Researcher: The starting design is an 88-residue minibinder: SEQGDRFVRKLSKLRKKVVKNLKKKSIKRAKEIRDLHKVAHSGLKKGVKDHPNPSPNLLEILKILAGHTKNIIKDANRIIKEKKAAAQ

Its target is a prophage protein from Enterobacteriaceae: MTTKHAKKPQSHALDLTEHWLRVAIKIIDRNAGEGYAKEHPDLISAFMTTAAANFATLTEREIAEAEQVTTINVKTGEGAV

Structure prediction before any mutation:
Amino acid sequence: MTTKHAKKPQSHALDLTEHWLRVAIKIIDRNAGEGYAKEHPDLISAFMTTAAANFATLTEREIAEAEQVTTINVKTGEGAV
Amino acid sequence: SEQGDRFVRKLSKLRKKVVKNLKKKSIKRAKEIRDLHKVAHSGLKKGVKDHPNPSPNLLEILKILAGHTKNIIKDANRIIKEKKAAAQ
């Protein structure tokens, strides 16, 4: 089990996983009805697998930049890498 | 939809970053990343099939994500071919 210390890659990956879970639930519930995501964990899993695949090539810094711009429905921006 | 169009544009920008980084990876690593996107694509297609959703908006989002993963699979295959040609 990984222990947290400053800027460990696995610690950032866990934080991003928790963020993606929250975002996936929010997107599903806003578009299908409150409480829908928790009744359909395979949809949550599909979103989480997509997030993992999207970020597999990126560094944790690049993931954090892309997450703020691309996936939380803020204004469109391009993270330079 | 307007939300769907913004989502497509955001994914297009993410796709460019993924492609840029795939070009830096070994052939082995590029194949691993491609295969992760195949798993994601399969899960999204299953989600579309198994959940005749109560909202057209959710269906649209699932289809957009599935298209995105399909596009990255195609990009990865192209990049892998280019890397193999360069290694000759």

How does the design sit?

Modeller: The binder's second helix lies along target A46, T49, T50 and A53, and its first helix reaches target N54 and T57. A loop meets target Y36, H40 and D42, while the third helix covers target L43 and F47. These structures and all the outcomes are computed predictions, with no measurement behind them.

Researcher: In which direction do N21S and H68L together push binding?

Modeller: Downward, in the prediction. Binder N21 rests against target T57, and binder H68 hydrogen-bonds to target N54. Serine is shorter and leucine cannot make that bond, so either could matter, but the variant has no reliable placement to inspect. The starting design remains the incumbent, the best so far.

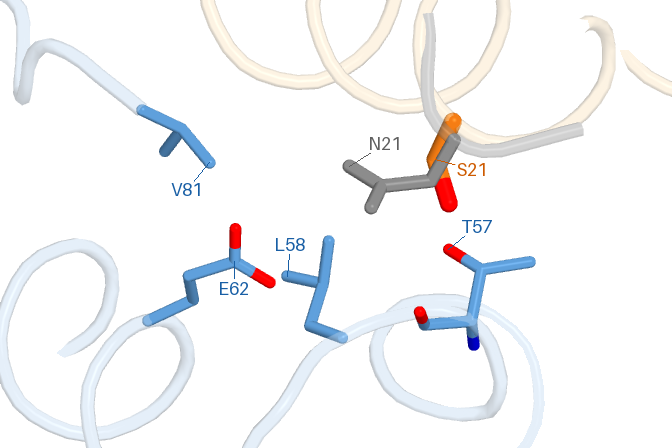
N21S is overlaid on the earlier pose near target T57, L58 and E62, with the old side chain gray, the new one orange and target residues blue. Throughout, dashed lines are the polar contacts of just the one model drawn; the text follows the consensus of the predictions, so the two can differ.

Researcher: Does G43K reduce binding?

Modeller: No, it increases predicted binding. Glycine in the binder's second helix only grazes target A46. Lysine lies against target A46 and T49 and hydrogen-bonds to S45 and T49. Its long stem and amino tip appear well suited to these small, partly polar residues. K43 is carried forward.

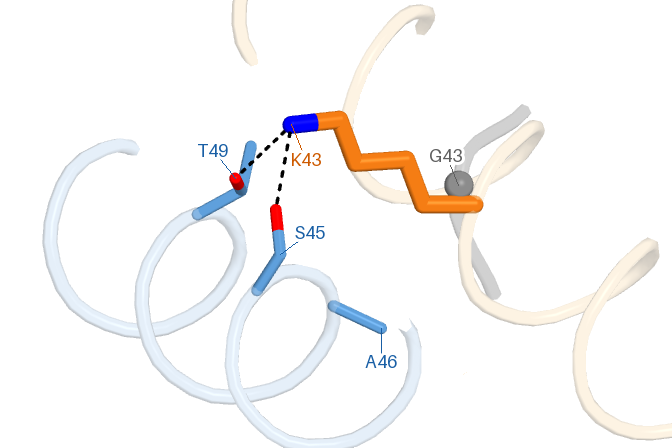
G43K is shown beside target S45, A46 and T49.

Researcher: Is L58Y with L62F an upgrade over the incumbent?

Modeller: No, it's a large predicted downgrade. In the third helix, binder L58 touches target I28, and binder L62 meets target L43 and F47. Aromatic rings may be too bulky here, though without a dependable pose that is only an inference. Both leucines stay.

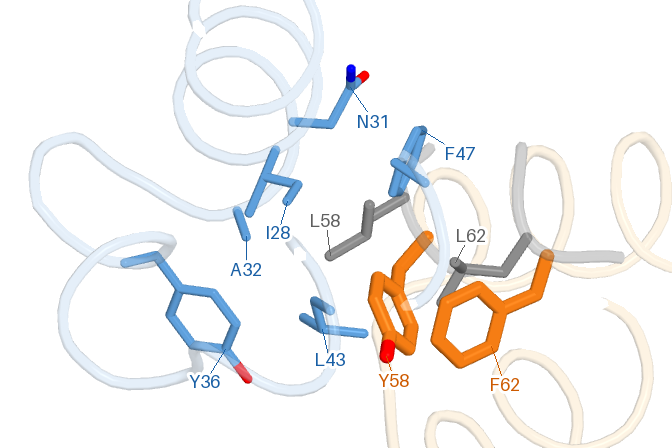
L58Y and L62F are overlaid on the earlier pose among target I28, Y36, L43 and F47.

Researcher: Would L36S be worth keeping?

Modeller: No, modelled binding declines, so it is dropped. Both leucine and serine at this second-helix position touch target A53. The much smaller serine probably covers that surface less fully.

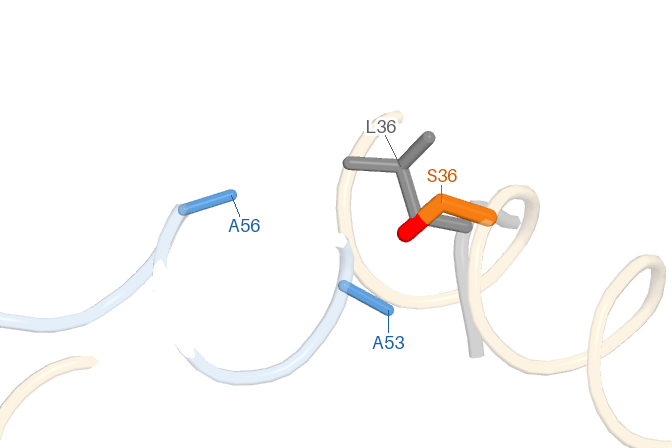
L36S is shown with target A53 and A56.

Researcher: Before I put F7L and V18Q on the order sheet, do they hurt binding?

Modeller: No, they are predicted to help greatly, and both are kept. In the first helix, V18 only brushes target N54, T57 and L58, whereas glutamine reaches far enough to hydrogen-bond to N54 and T57. Binder position 7 has no stable contact either way, which makes Q18 the likelier contributor, though the pair is not separated. Elsewhere, binder Q3 gains a hydrogen bond to target N31, while binder K10, K17 and N21 lose contacts with target V69, E65 and T57, respectively.

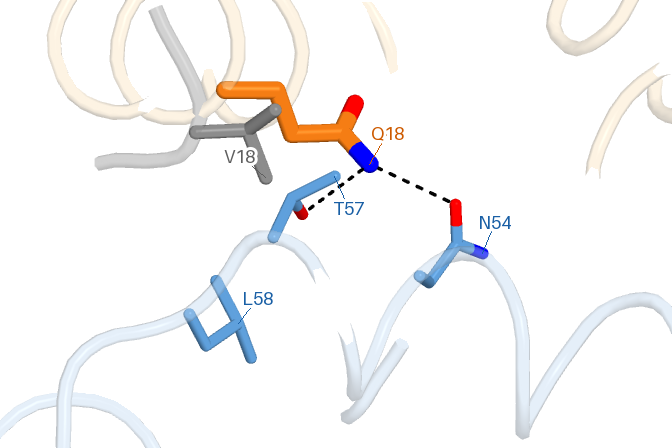
V18Q is shown beside target N54, T57 and L58.

Researcher: Is complex formation favoured or disfavoured by K43G with I61R?

Modeller: Disfavoured, as modelled, so the incumbent stands. Returning to glycine gives up the hydrogen bonds to target S45 and T49, and binder Q3 loses its bond to target N31. Arginine at binder 61 keeps the contact with target F47 and adds I27. Losing the lysine could explain the decline, leaving the arginine's effect unclear.

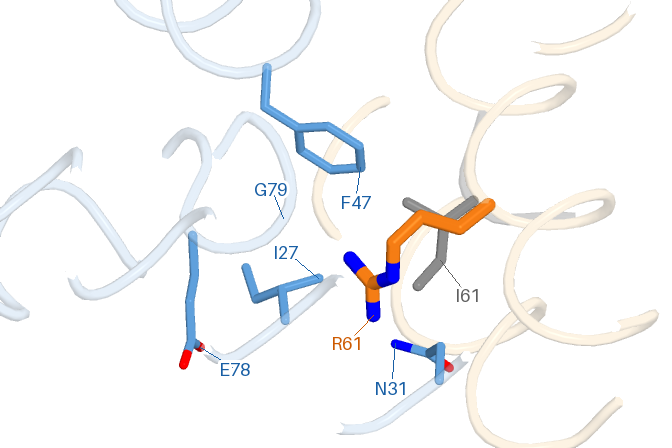
I61R is shown among target I27, N31 and F47.

Researcher: Which way do Q18S, V39F and A40M move binding?

Modeller: Sharply downward in the prediction, and none is kept. Binder Q18 bonds to target N54 and T57, while binder V39 and A40 sit against target T49, with A40 also touching T50. The variant cannot be placed reliably. Serine may fall short of its partners, or the larger side chains may hold the helices apart.

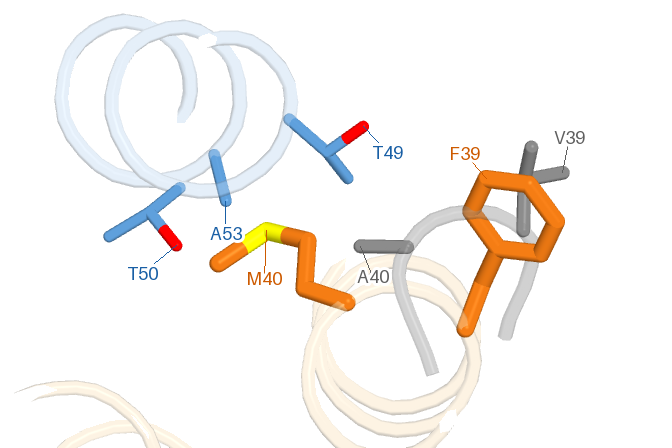
A40M and V39F are shown with target T49, T50 and A53.

Researcher: Do A40L, H51I and S55Y reduce binding?

Modeller: Yes, predicted binding falls steeply, so they are dropped. In the incumbent's loop, H51 hydrogen-bonds to target Y36 and D42, and S55 to the backbone of target N31. Isoleucine cannot replace the histidine's bonds, and tyrosine and leucine may crowd sites held by small residues. No trustworthy pose distinguishes these possibilities.

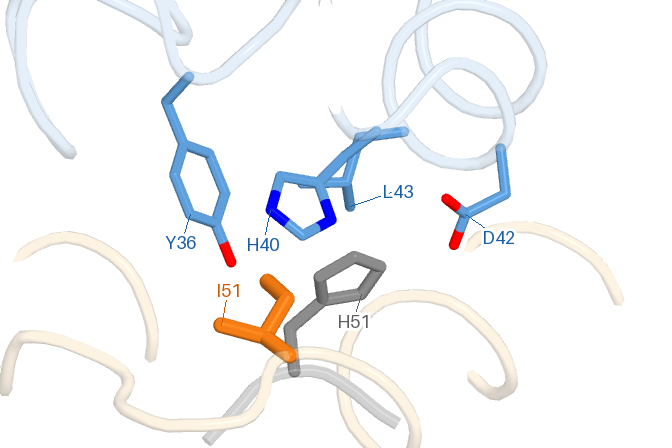
H51I is overlaid on the earlier pose near target Y36, H40, D42 and L43.

Researcher: Is K17H with N57H an upgrade?

Modeller: No, it's a sideways move for predicted binding. Binder H17 keeps the contact with target E62 and adds a hydrogen bond, while binder H57 touches target N31 as asparagine does. Binder K25 gains a bond to the backbone of target L58, but binder Q3 loses its bond to target N31. The incumbent is unchanged.

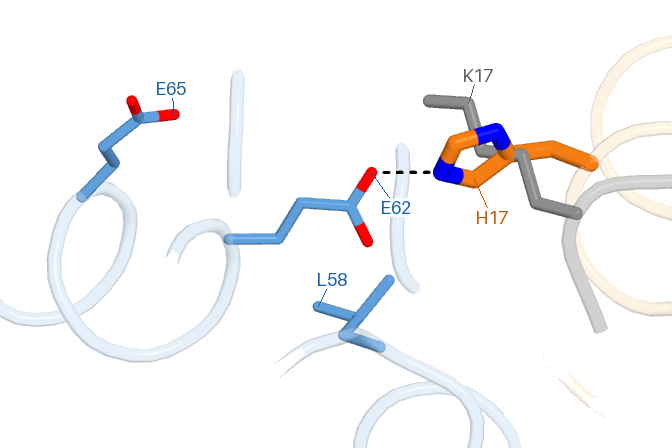
K17H is shown beside target L58, E62 and E65.

Researcher: If L36I and L44P were adopted, would they be worth keeping?

Modeller: No, computed binding declines severely. Binder I36 still meets target A53, but P44 keeps only target A46 and loses T50. Binder V39, A40 and K43 also lose interactions with target T49, T50 and S45, respectively. Proline disrupts helical hydrogen bonding, so a distorted second helix is a plausible cause, although isoleucine may contribute.

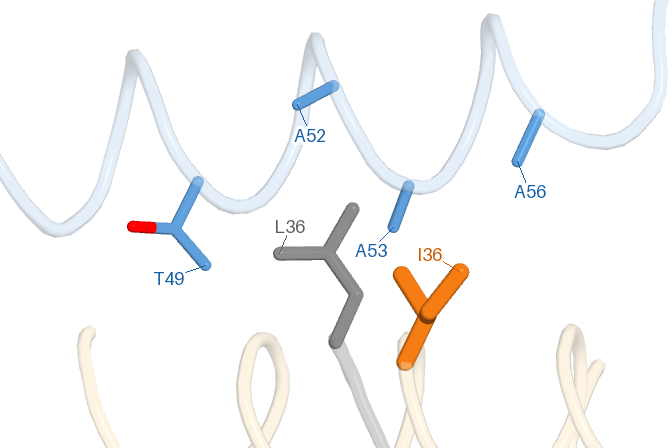
L36I is shown with target T49, A52, A53 and A56.

Researcher: Before I order N53T, I61V and L65R together, do they hurt binding?

Modeller: No, they are expected to help, and all three join the incumbent. Binder R65 retains leucine's contact with target F47 and also reaches E78, hydrogen-bonding to its backbone. Arginine can pack with its stem while bonding with its tip. Binder V61 still touches target F47, and binder loop position 53 has no consistent contact before or after. The gain comes despite binder Q3 and L44 losing contacts with target N31 and A46, respectively.

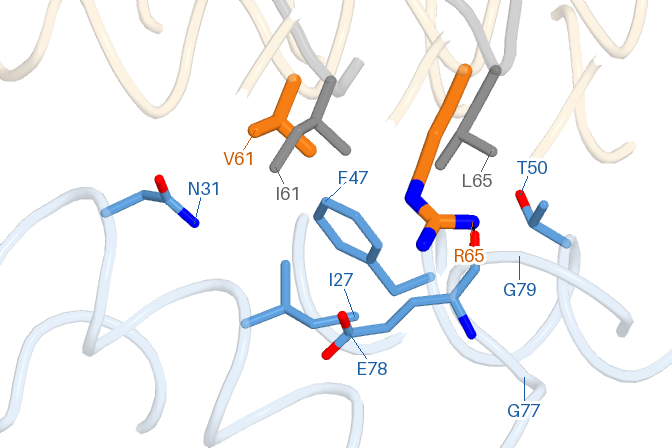
L65R and I61V are shown among target I27, F47, T50 and E78.

Researcher: Do L11E, L14K and R29E favour or disfavour complex formation?

Modeller: They strongly disfavour it in the prediction and are set aside. Binder L11, L14 and R29 only skim target G79, N54 and A56, respectively, so their contacts explain little, and the variant's placement is uncertain. Charging two leucine positions might disturb the binder's own helix packing.

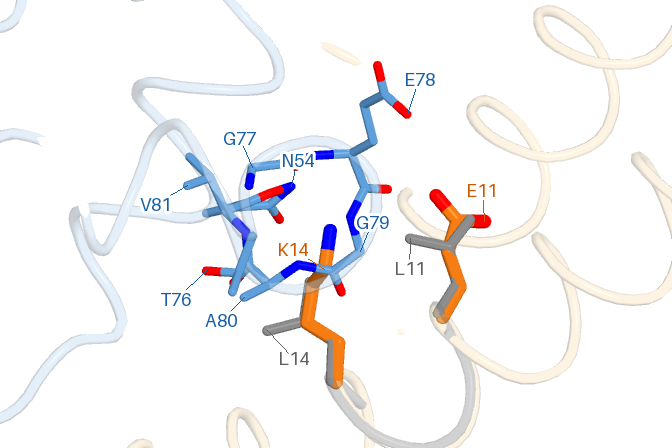
L14K and L11E are overlaid on the earlier pose near target N54, E78 and G79.

Researcher: In which direction do L14W, P54L and N57L push binding?

Modeller: Far downward, as computed, so the incumbent stays. Binder P54 rests on target Y36, binder N57 meets target N31, and binder L14 grazes target N54. No clear pose emerges. Tryptophan's bulk, a looser loop without proline, or the loss of a polar side chain could each be responsible.

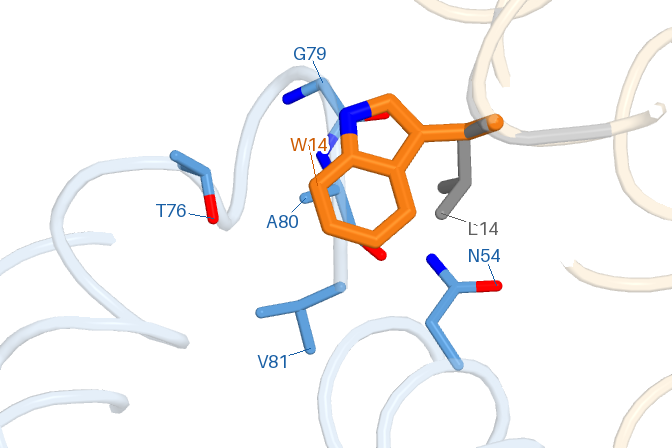
L14W is overlaid on the earlier pose near target N54, G79 and V81.

Researcher: Does A40Y with K43N reduce binding?

Modeller: Yes, it greatly reduces predicted binding, and neither is kept. The variant has no dependable pose, but tyrosine probably overfills the space where binder A40 meets target T49 and T50. Asparagine may also be too short for lysine's bonds to target S45 and T49.

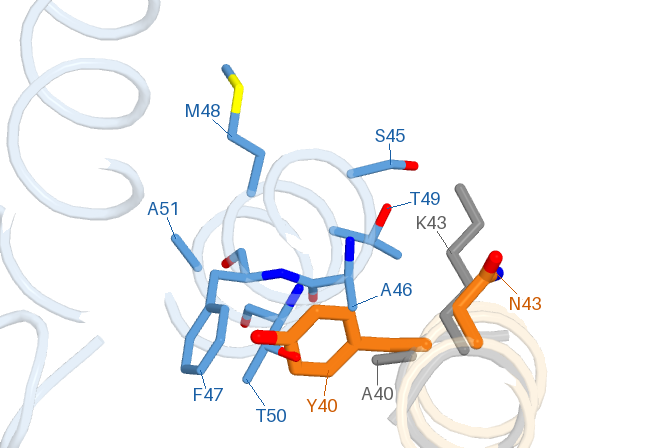
A40Y and K43N are overlaid on the earlier pose beside target S45, A46, T49 and T50.

Researcher: Is R65L alone an upgrade over the incumbent?

Modeller: No, it's a predicted downgrade. Leucine still touches target F47 but gives up E78. Binder L58 also loses target F47, while binder L44 and H68 regain contacts with target A46 and N54. This single reversal shows that R65 itself contributes, probably through its reach to the target backbone, so it stays.

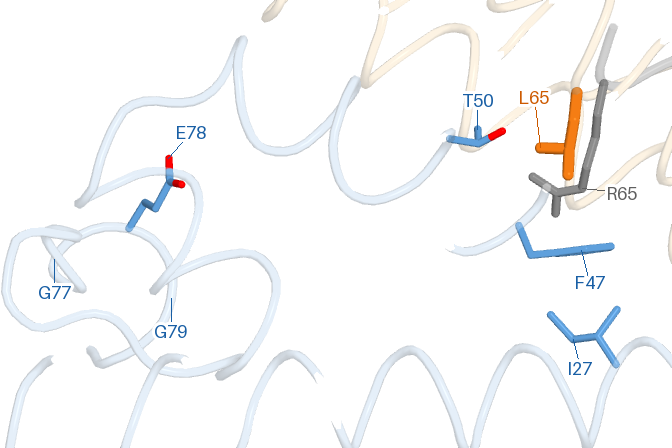
R65L is shown with target F47, T50 and E78.

Researcher: Would V39L be worth keeping?

Modeller: Not especially; modelled binding barely changes. Either side chain lies against target T49, and the extra carbon finds no new partner. The binder keeps V39.

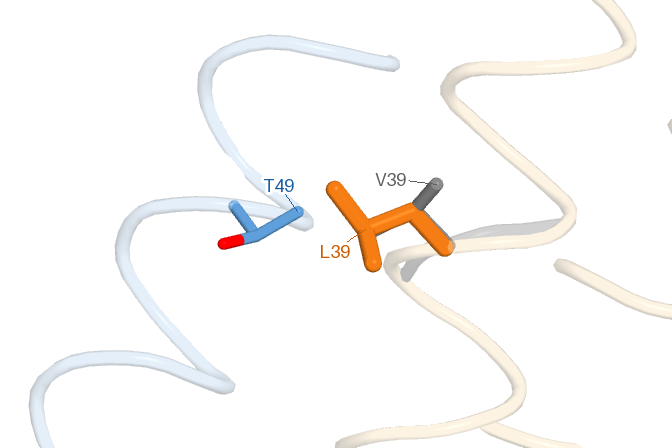
V39L is shown beside target T49.

Researcher: Before L11N and L36Q go on the order sheet, do they hurt binding?

Modeller: No, they are essentially neutral in the prediction, and are not adopted. Binder Q36 still meets target A53, perhaps supplying length that serine lacks, while position 11 loses its faint touch on target G79. The pose shifts, however: binder K10 gains a salt bridge to target E65 and contact with A66, and binder N21 loses its bond to target E62. Gains may be masking losses.

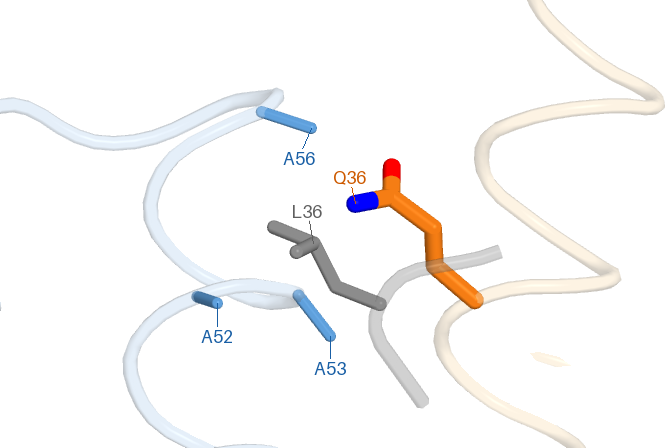
L36Q is shown with target A52, A53 and A56.

Researcher: Which design is best overall?

Modeller: The one carrying F7L, V18Q, G43K, N53T, I61V and L65R. Its predicted binding is far better than the start's, and its interface is modelled with confidence. Its sequence is: SEQGDRLVRKLSKLRKKQVKNLKKKSIKRAKEIRDLHKVAHSKLKKGVKDHPTPSPNLLEVLKIRAGHTKNIIKDANRIIKEKKAAAQ

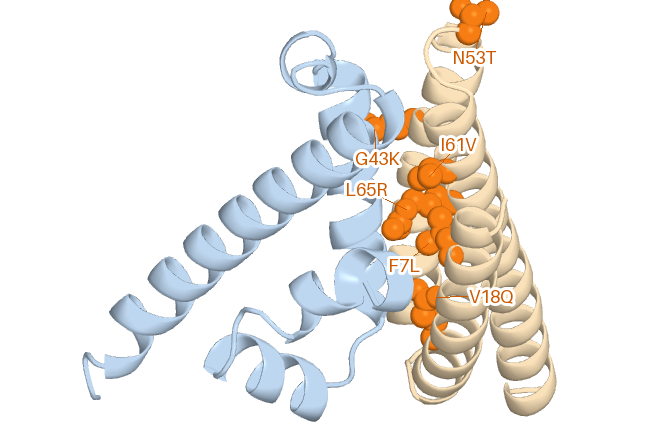
The whole final complex is shown with the target pale blue, the binder pale orange and side chains that differ from the start as orange spheres.

Researcher: What does this target want from a binder?

Modeller: The predictions favour long side chains that both pack and hydrogen-bond: binder K43 at target S45 and T49, binder R65 at target F47 and the E78 backbone, and probably binder Q18 at target N54 and T57. The first two have support from single replacements.

They also favour moderately sized aliphatic residues at binder 58, 61 and 62 around target F47, and something larger than serine at binder 36 against target A53. Binder 39 accepts valine or leucine. The binder's loop appears best left with H51, P54 and S55, which engage target N31, Y36 and D42.

The predictions argue against enlarging binder A40, putting proline in the second helix, placing aromatics at binder 58 and 62 together, or charging binder 11 and 14. Each of those cautions comes from combined replacements, so no single residue can take the blame.